# Shaping a minibinder against a Paenibacillus HD domain protein

The target is an HD domain-containing protein from Paenibacillus, and the sequence here may be just one domain of it. The site, approached by a 65-residue minibinder, is almost entirely helical and mixes hydrophobic and polar side chains.

Target sequence: MQMQLVLMHNEMNHLLERDSETYDHSVRVASMAKVMAYGLKLDSKQTFQLVNGCYLHDIGKLRIPLEILNKPSGLAPHEWDLMRLHPTVGADMLKEYDFIDQEIIDVVEFHHERWNGDGYCAGLKGQDIPVFARICSIIDAFDSMISSRTYHRGLSVNEAVDQLVLNAGTQFDKQYVHIFIQQLNLNE

Starting binder: MAKKEPKNFRTPEEFDEWFDKNVSQYSSKIQTFLINFRPILKIFLDEDESISPEEFIKLFELVSQ

Predicted starting complex, target first:
Amino acid sequence: MQMQLVLMHNEMNHLLERDSETYDHSVRVASMAKVMAYGLKLDSKQTFQLVNGCYLHDIGKLRIPLEILNKPSGLAPHEWDLMRLHPTVGADMLKEYDFIDQEIIDVVEFHHERWNGDGYCAGLKGQDIPVFARICSIIDAFDSMISSRTYHRGLSVNEAVDQLVLNAGTQFDKQYVHIFIQQLNLNE
Amino acid sequence: MAKKEPKNFRTPEEFDEWFDKNVSQYSSKIQTFLINFRPILKIFLDEDESISPEEFIKLFELVSQ
């Protein structure tokens, strides 16, 4: 446990130095994952897996060229091709450690899969997507929508919830959208 | 050693008590590592785990060489 925490925190400190907005996003997503784990009544092992998977989900951005990662304008098509590799690259980085749970690696690898199969990098569909990756996808999208960035004003919580509901059954597993919204209301 | 007796910490308050007493003996690299960990303590420690600060720092030194 402590070795895994130390390694993960060390890697994420590199992300903080490189791209503080992505690091802060990762911390918020992990914090909301903890709340979600409580609402799902996950045991301590499952909670660790979901929370750490969410914390690390963008770790592969350490391998994205800085000029792409921090670009102030929209990405060109070939730059998007590189950016879309971060789930696979992040999973490969974590596979170098023998002690990291496969469930954590699965969150990192599959957090951009879409329930309808239109996601990346594998195009997994429905229940073929690992459960914790389905949950991470919802939390990741929510935080991204509500967060203000240099050139983008964030949505209100209600607007972001409306987008989650609108995309339930297409982008997101609607079961976990419902549960996530329920946790938001309990924590108002 | 009494002065180096590890006090495991579970909470940000316990971290702060240990950190305030011990920070000056560590390099700036170790201090930054610990400071950045403090905000995420509550995310990772609700599982009846506590952290030995000396062991945590020893592991950091090992993995960061």

At the start, the binder's second helix sets F33, N36 and F37 along the target stretch from V6 to N13. Farther on, binder I40, I43 and F44 cover a patch that includes target L5, V27, A30 and Y55, beside target K34. The binder's third helix lies against the target between Q2 and N10.

Every structure here is computed rather than measured, so read each effect on binding as a prediction. Each mutant is made from and compared with the best design so far, called the reference, and edits always name binder residues.

## 1. L59Q and S64T

Should L59Q with S64T be avoided? No, the pair boosts predicted binding.

Both edits lie in the third helix. Binder Q59 keeps the leucine's contacts with target Q2, M3 and V6, and its amide allows a new hydrogen bond to that Q2. Binder T64 grazes target N10, while binder F60 loses contact there. The hydrogen bond plausibly helps, but neither edit is tested alone. Both enter the reference.

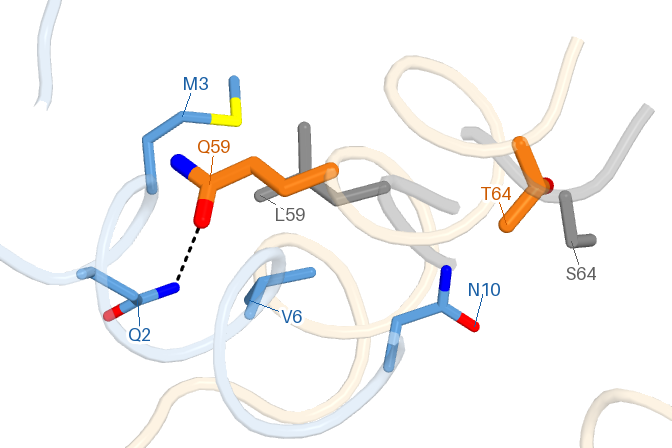
L59Q and S64T, with old side chains in gray, new ones in orange, and target Q2, M3, V6 and N10 in blue. Dashes in these pictures mark polar contacts in a single prediction; the text counts only contacts that most of the models share.

## 2. S52N

Judge the S52N mutant: does predicted binding to the target drop? No, it climbs.

Serine and asparagine at this loop position both only brush target Q2, so the contacts do not explain the gain. S52N is carried forward.

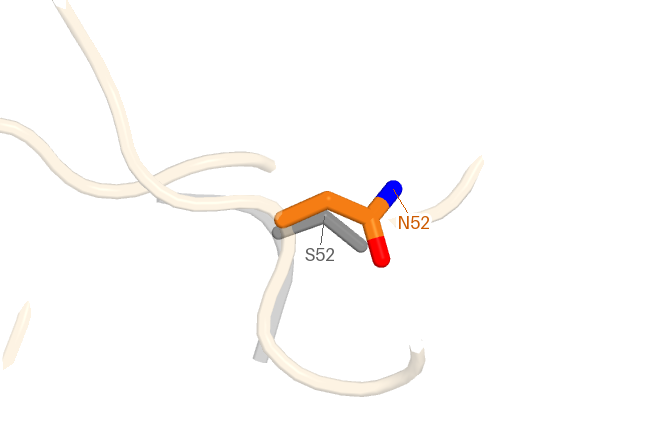
S52N, with no target residue near enough to be drawn.

## 3. F33Q

Is the F33Q mutant predicted to bind worse than the reference? Yes, far worse.

In the second helix, binder F33 rests against target V6, H9 and N10 and has a backbone hydrogen bond with H9. Glutamine only skims target H9, N10 and N13. Binder F37 also loses its backbone hydrogen bond with target H9, and binder N36 its packing against target N13. A flexible, polar side chain seems a poor substitute for the ring's broad face, and the edit is dropped.

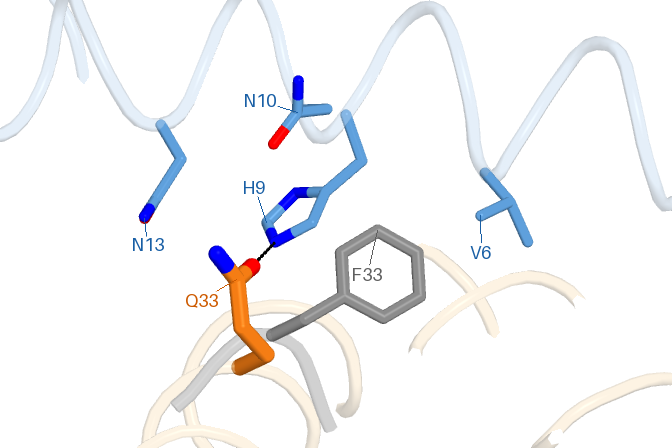
F33Q beside target V6, H9, N10 and N13.

## 4. I43V and Q59N

Do I43V and Q59N compromise modelled binding relative to the reference? Yes, they weaken it.

Each side chain becomes one carbon shorter. In the second helix, binder V43 still meets target A30 and S31 but lacks the backbone hydrogen bond with target K34. Binder N59 stays against target M3 and V6 but no longer reaches Q2. The hydrogen bond from binder N36 to target N13 also goes. Either shortening could be responsible, and neither is kept.

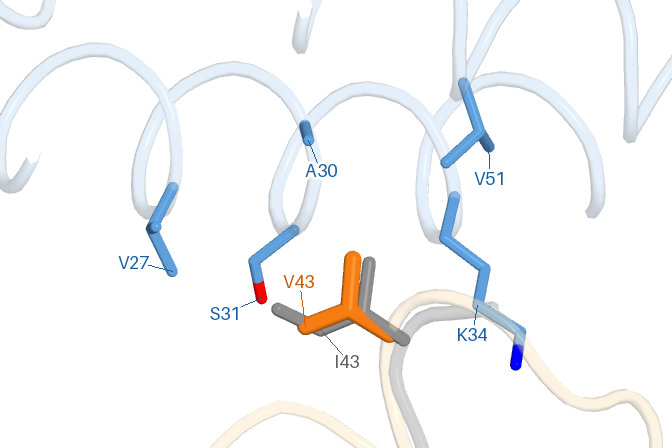
I43V among target V27, A30, S31, K34 and V51.

## 5. F33M and Q59T

Should F33M with Q59T be avoided? Yes, predicted binding drops steeply.

Binder M33 preserves the packing and backbone hydrogen bond at target H9 but gives up V6 and N10. Binder T59 keeps target M3 and V6 and loses Q2, hydrogen bond included. Packing also lapses between binder N36 and target N13, and between binder F56 and target Q2. Both new side chains cover less of the target, so both may contribute. The reference stands.

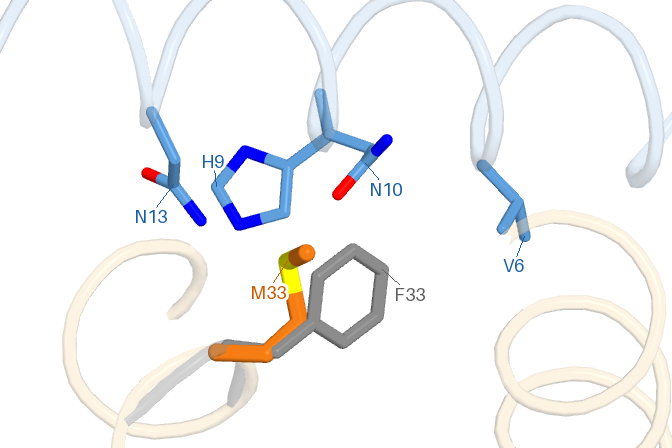
F33M with target V6, H9, N10 and N13.

## 6. F33M and L45Q

Judge the mutant with F33M and L45Q: does computed binding drop? Yes, by a wide margin.

Binder M33 again holds only target H9. In the loop after the second helix, binder L45 has a backbone hydrogen bond with target K34, which Q45 merely grazes. Binder F37 loses its backbone hydrogen bond with target H9, and binder N36 and F56 lose the same packing as in the previous mutant. The cost cannot be divided between the edits, and both are discarded.

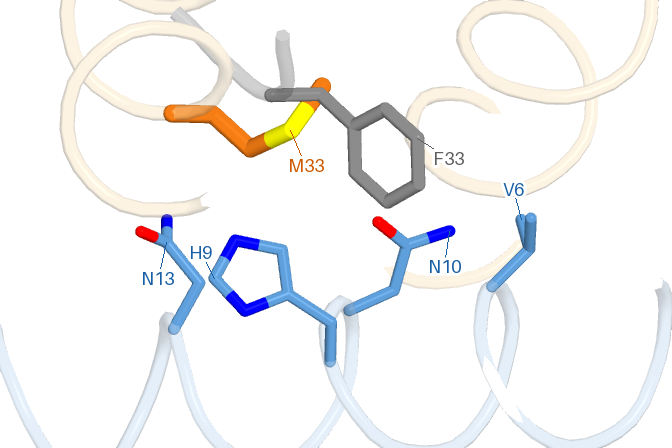
F33M near target V6, H9, N10 and N13.

## 7. F37Y and F60M

Is the mutant with F37Y and F60M expected to bind worse than the reference? Yes, much worse.

Binder Y37, in the second helix, keeps the phenylalanine's contacts with target L5 and H9. In the third helix, M60 trades packing against target N10 for a faint touch on target V6. Backbone hydrogen bonds vanish between binder F33 and target H9 and between binder K42 and target K34, although binder N36 and V63 gain contacts. The added hydroxyl or the missing ring may shift how the helices sit. Neither edit is kept.

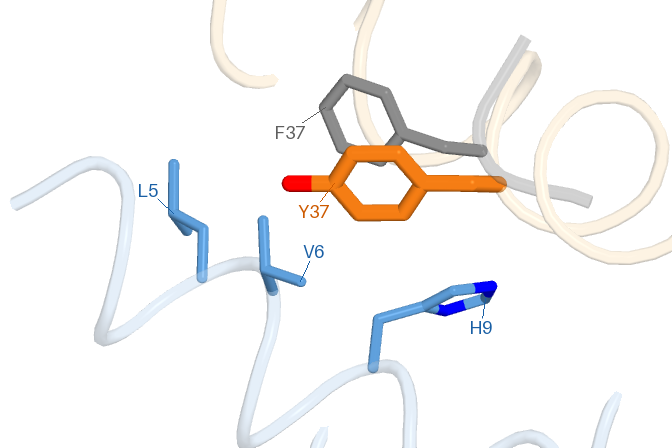
F37Y next to target L5, V6 and H9.

## 8. I40V and F44L

Do I40V and F44L compromise predicted binding relative to the reference? No, they improve it.

Both second-helix positions shrink but stay hydrophobic. Binder V40 retains target V27 and releases Y55, while binder L44 retains target L5 and Y55 and releases V51 and N52. Binder D46 exchanges its salt bridge with target K34 for packing against target S44, and binder I51 takes over from Q59 in packing against target Q2.

Smaller side chains may let the helix and loop settle more comfortably, though neither edit can be credited alone. Both join the reference.

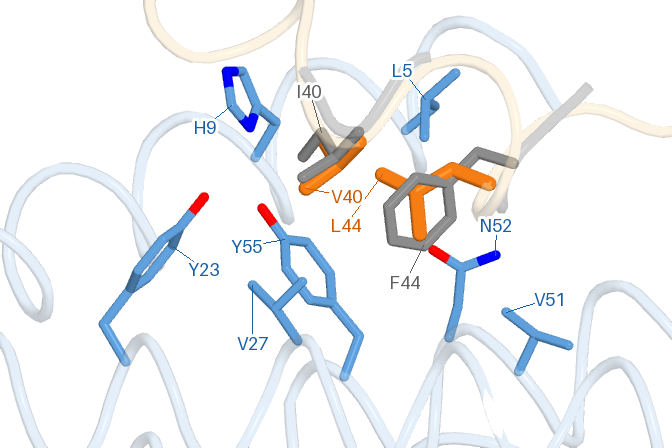
I40V and F44L amid target L5, H9, Y23, V27, V51, N52 and Y55.

## 9. L45W and E49G

Should L45W with E49G be avoided? Yes, modelled binding falls sharply.

Binder W45 only brushes target K34, without the leucine's backbone hydrogen bond. Binder G49 gives up the glutamate's light contact with target M1 and S44. Farther away, binder Q59 loses its hydrogen bond to target Q2, and binder F60 its packing against target N10. A bulky indole, a flexible glycine or both may unsettle the loop. The reference is unchanged.

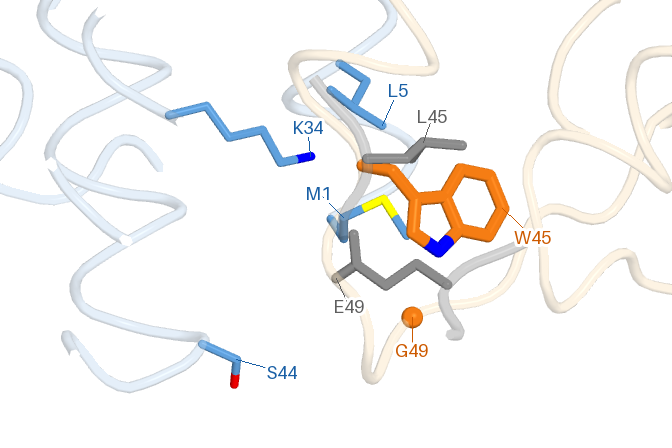
L45W and E49G with target M1, L5, K34 and S44.

## 10. L44I and E55D

Judge the mutant with L44I and E55D: does predicted binding drop? No, it holds about steady.

Binder I44 keeps target L5 and Y55 and adds packing and a backbone hydrogen bond with target N52. In the third helix, the shorter D55 loses a marginal contact with target Q2.

The binder's loop also changes partners. E47 gains a salt bridge with target K34 and a hydrogen bond to target Y38, L45 loses its bond with target K34, and D46 moves from target S44 to F48. Gains and losses appear to cancel, and the edits are not carried forward.

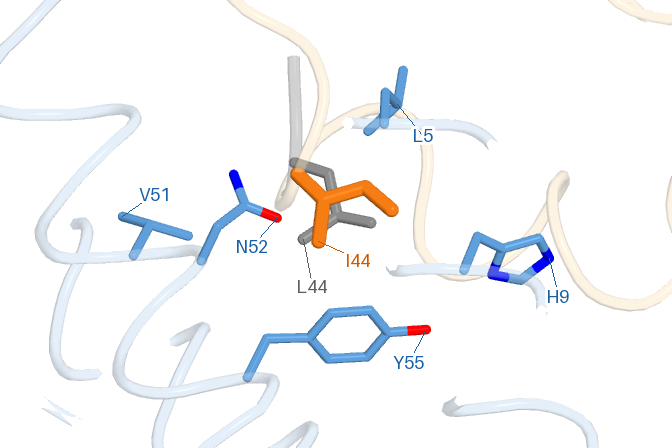
L44I beside target L5, H9, V51, N52 and Y55.

## 11. L45G

Is the L45G mutant predicted to bind worse than the reference? Yes, worse.

Glycine preserves the backbone hydrogen bond with target K34, so that bond is apparently not all this position supplies. Binder D46 loses its hold on target S44 and binder I51 leaves target Q2, although binder E47 gains a hydrogen bond to target Y38. Leucine may help shape the loop, which would also fit the glutamine and tryptophan mutants. L45 stays.

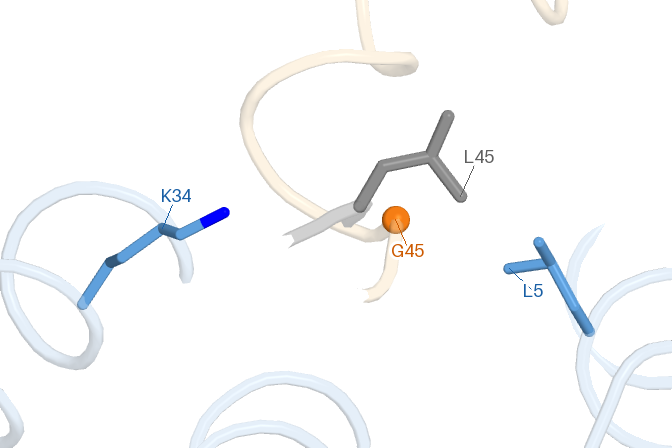
L45G near target L5 and K34.

## 12. I43G and T64V

Do I43G and T64V compromise computed binding relative to the reference? Yes, severely.

This mutant cannot be placed reliably on the target, so its contacts are unknown. In the reference, binder I43 lies against target A30 and S31, whereas binder T64 hardly meets target N10. Glycine removes that packing side chain and tends to destabilize helices, making I43G the likelier cause, though it is not isolated. Both edits are dropped.

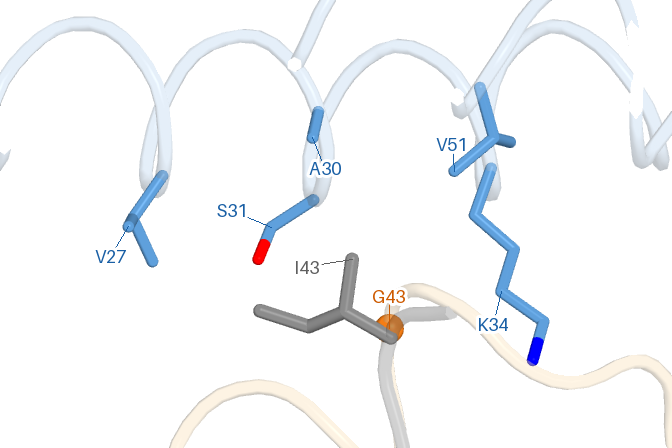
I43G with target V27, A30, S31, K34 and V51.

## 13. I43Y

Should I43Y be avoided? Yes, predicted binding drops a long way.

Tyrosine keeps the contact with target S31 and the backbone hydrogen bond with target K34 but loses target A30. Binder Q59 also loses its hydrogen bond to target Q2. A long ring with a polar tip probably cannot nestle against this helix as isoleucine does. Together with the valine and glycine mutants, this suggests a narrow preference for size and shape. I43 stays.

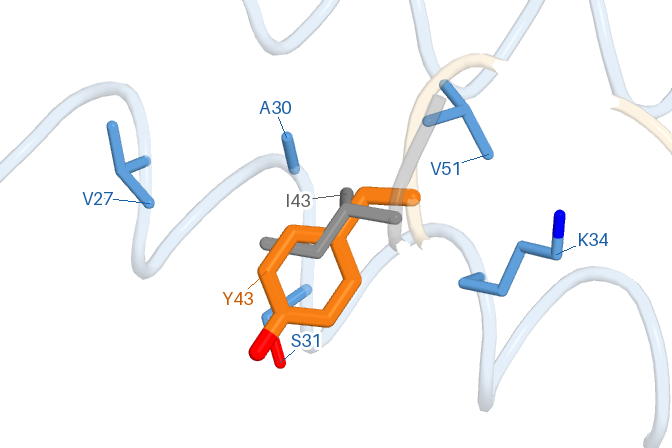
I43Y among target V27, A30, S31, K34 and V51.

## 14. F33M

Judge the mutant with F33M alone: does modelled binding drop? Yes, it does.

Methionine once more holds target H9 but not V6 or N10, and a new contact between binder E49 and target M1 does not compensate. Hydrophobicity without the ring's breadth seems insufficient. The larger predicted losses in mutants 5 and 6 suggest that Q59T and L45Q carry their own costs, although the reference has changed since. F33 stays.

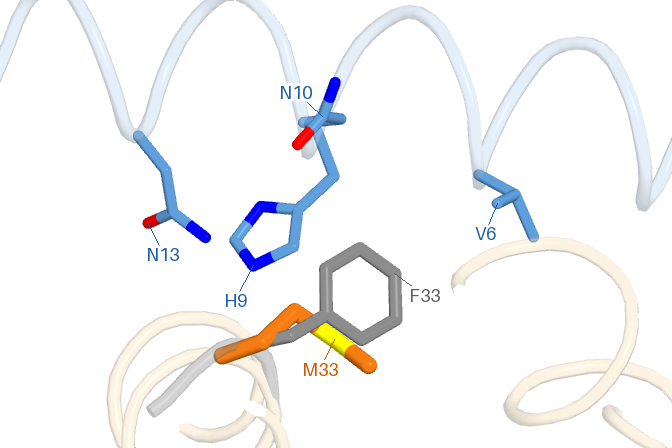
F33M alongside target V6, H9, N10 and N13.

## 15. D46P

Is the D46P mutant predicted to bind worse than the reference? No, it is predicted to bind better.

In the reference, binder D46 has no salt bridge with target K34, and instead touches and hydrogen-bonds to target S44. Proline gives up that bond but lays its nonpolar ring against target M1, S44 and F48. Binder L44 gains packing and a backbone hydrogen bond with target N52, and binder E47 bonds to target Y38, while binder F60 leaves target N10.

Proline probably suits the methionine and phenylalanine better than a charged group does, and it may also stiffen the loop. The edit is kept.

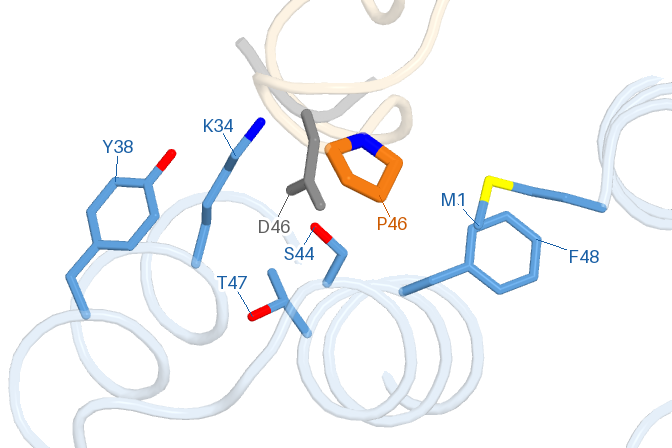
D46P with target M1, K34, Y38, S44, T47 and F48.

## The resulting design

The best design overall is mutant 15, carrying I40V, F44L, D46P, S52N, L59Q and S64T. It is predicted to bind far better than the start, and its interface is modelled with confidence.

Final binder: MAKKEPKNFRTPEEFDEWFDKNVSQYSSKIQTFLINFRPVLKILLPEDESINPEEFIKQFELVTQ

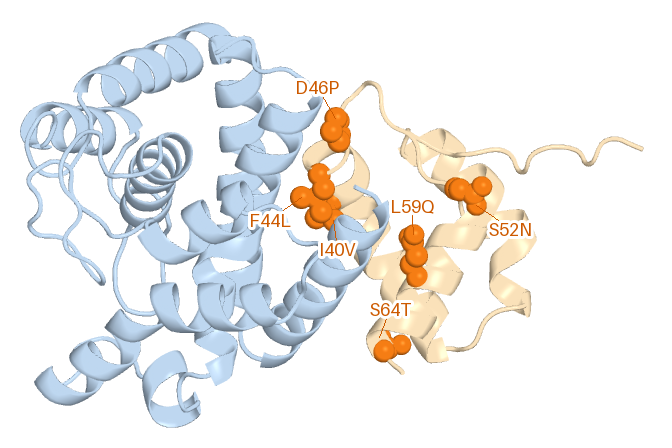
The whole final complex, with the target in pale blue, the binder in pale orange and side chains that differ from the start as orange spheres.

## What this target wants from a binder

The predictions favor an interface built around the binder's second helix. The clearest preferences are phenylalanine at 33, spanning target V6, H9 and N10, and isoleucine at 43, against target A30 and S31. Modest aliphatic side chains at binder 40 and 44 do well together against target V27, L5 and Y55.

In the binder's loop, they favor leucine at 45 beside target K34, proline at 46 against target M1 and F48, and, for unclear reasons, asparagine at 52. In the third helix, glutamine at 59 appears useful for hydrogen-bonding to target Q2, though it is only ever changed alongside other edits.

The predictions argue against replacing the binder's ring at 33 with glutamine or methionine, and against tyrosine at 43 or glycine at 45. With less certainty, because the edits come in pairs, they also disfavor smaller residues at 43 or 59, glutamine or tryptophan at 45, and F37Y combined with F60M.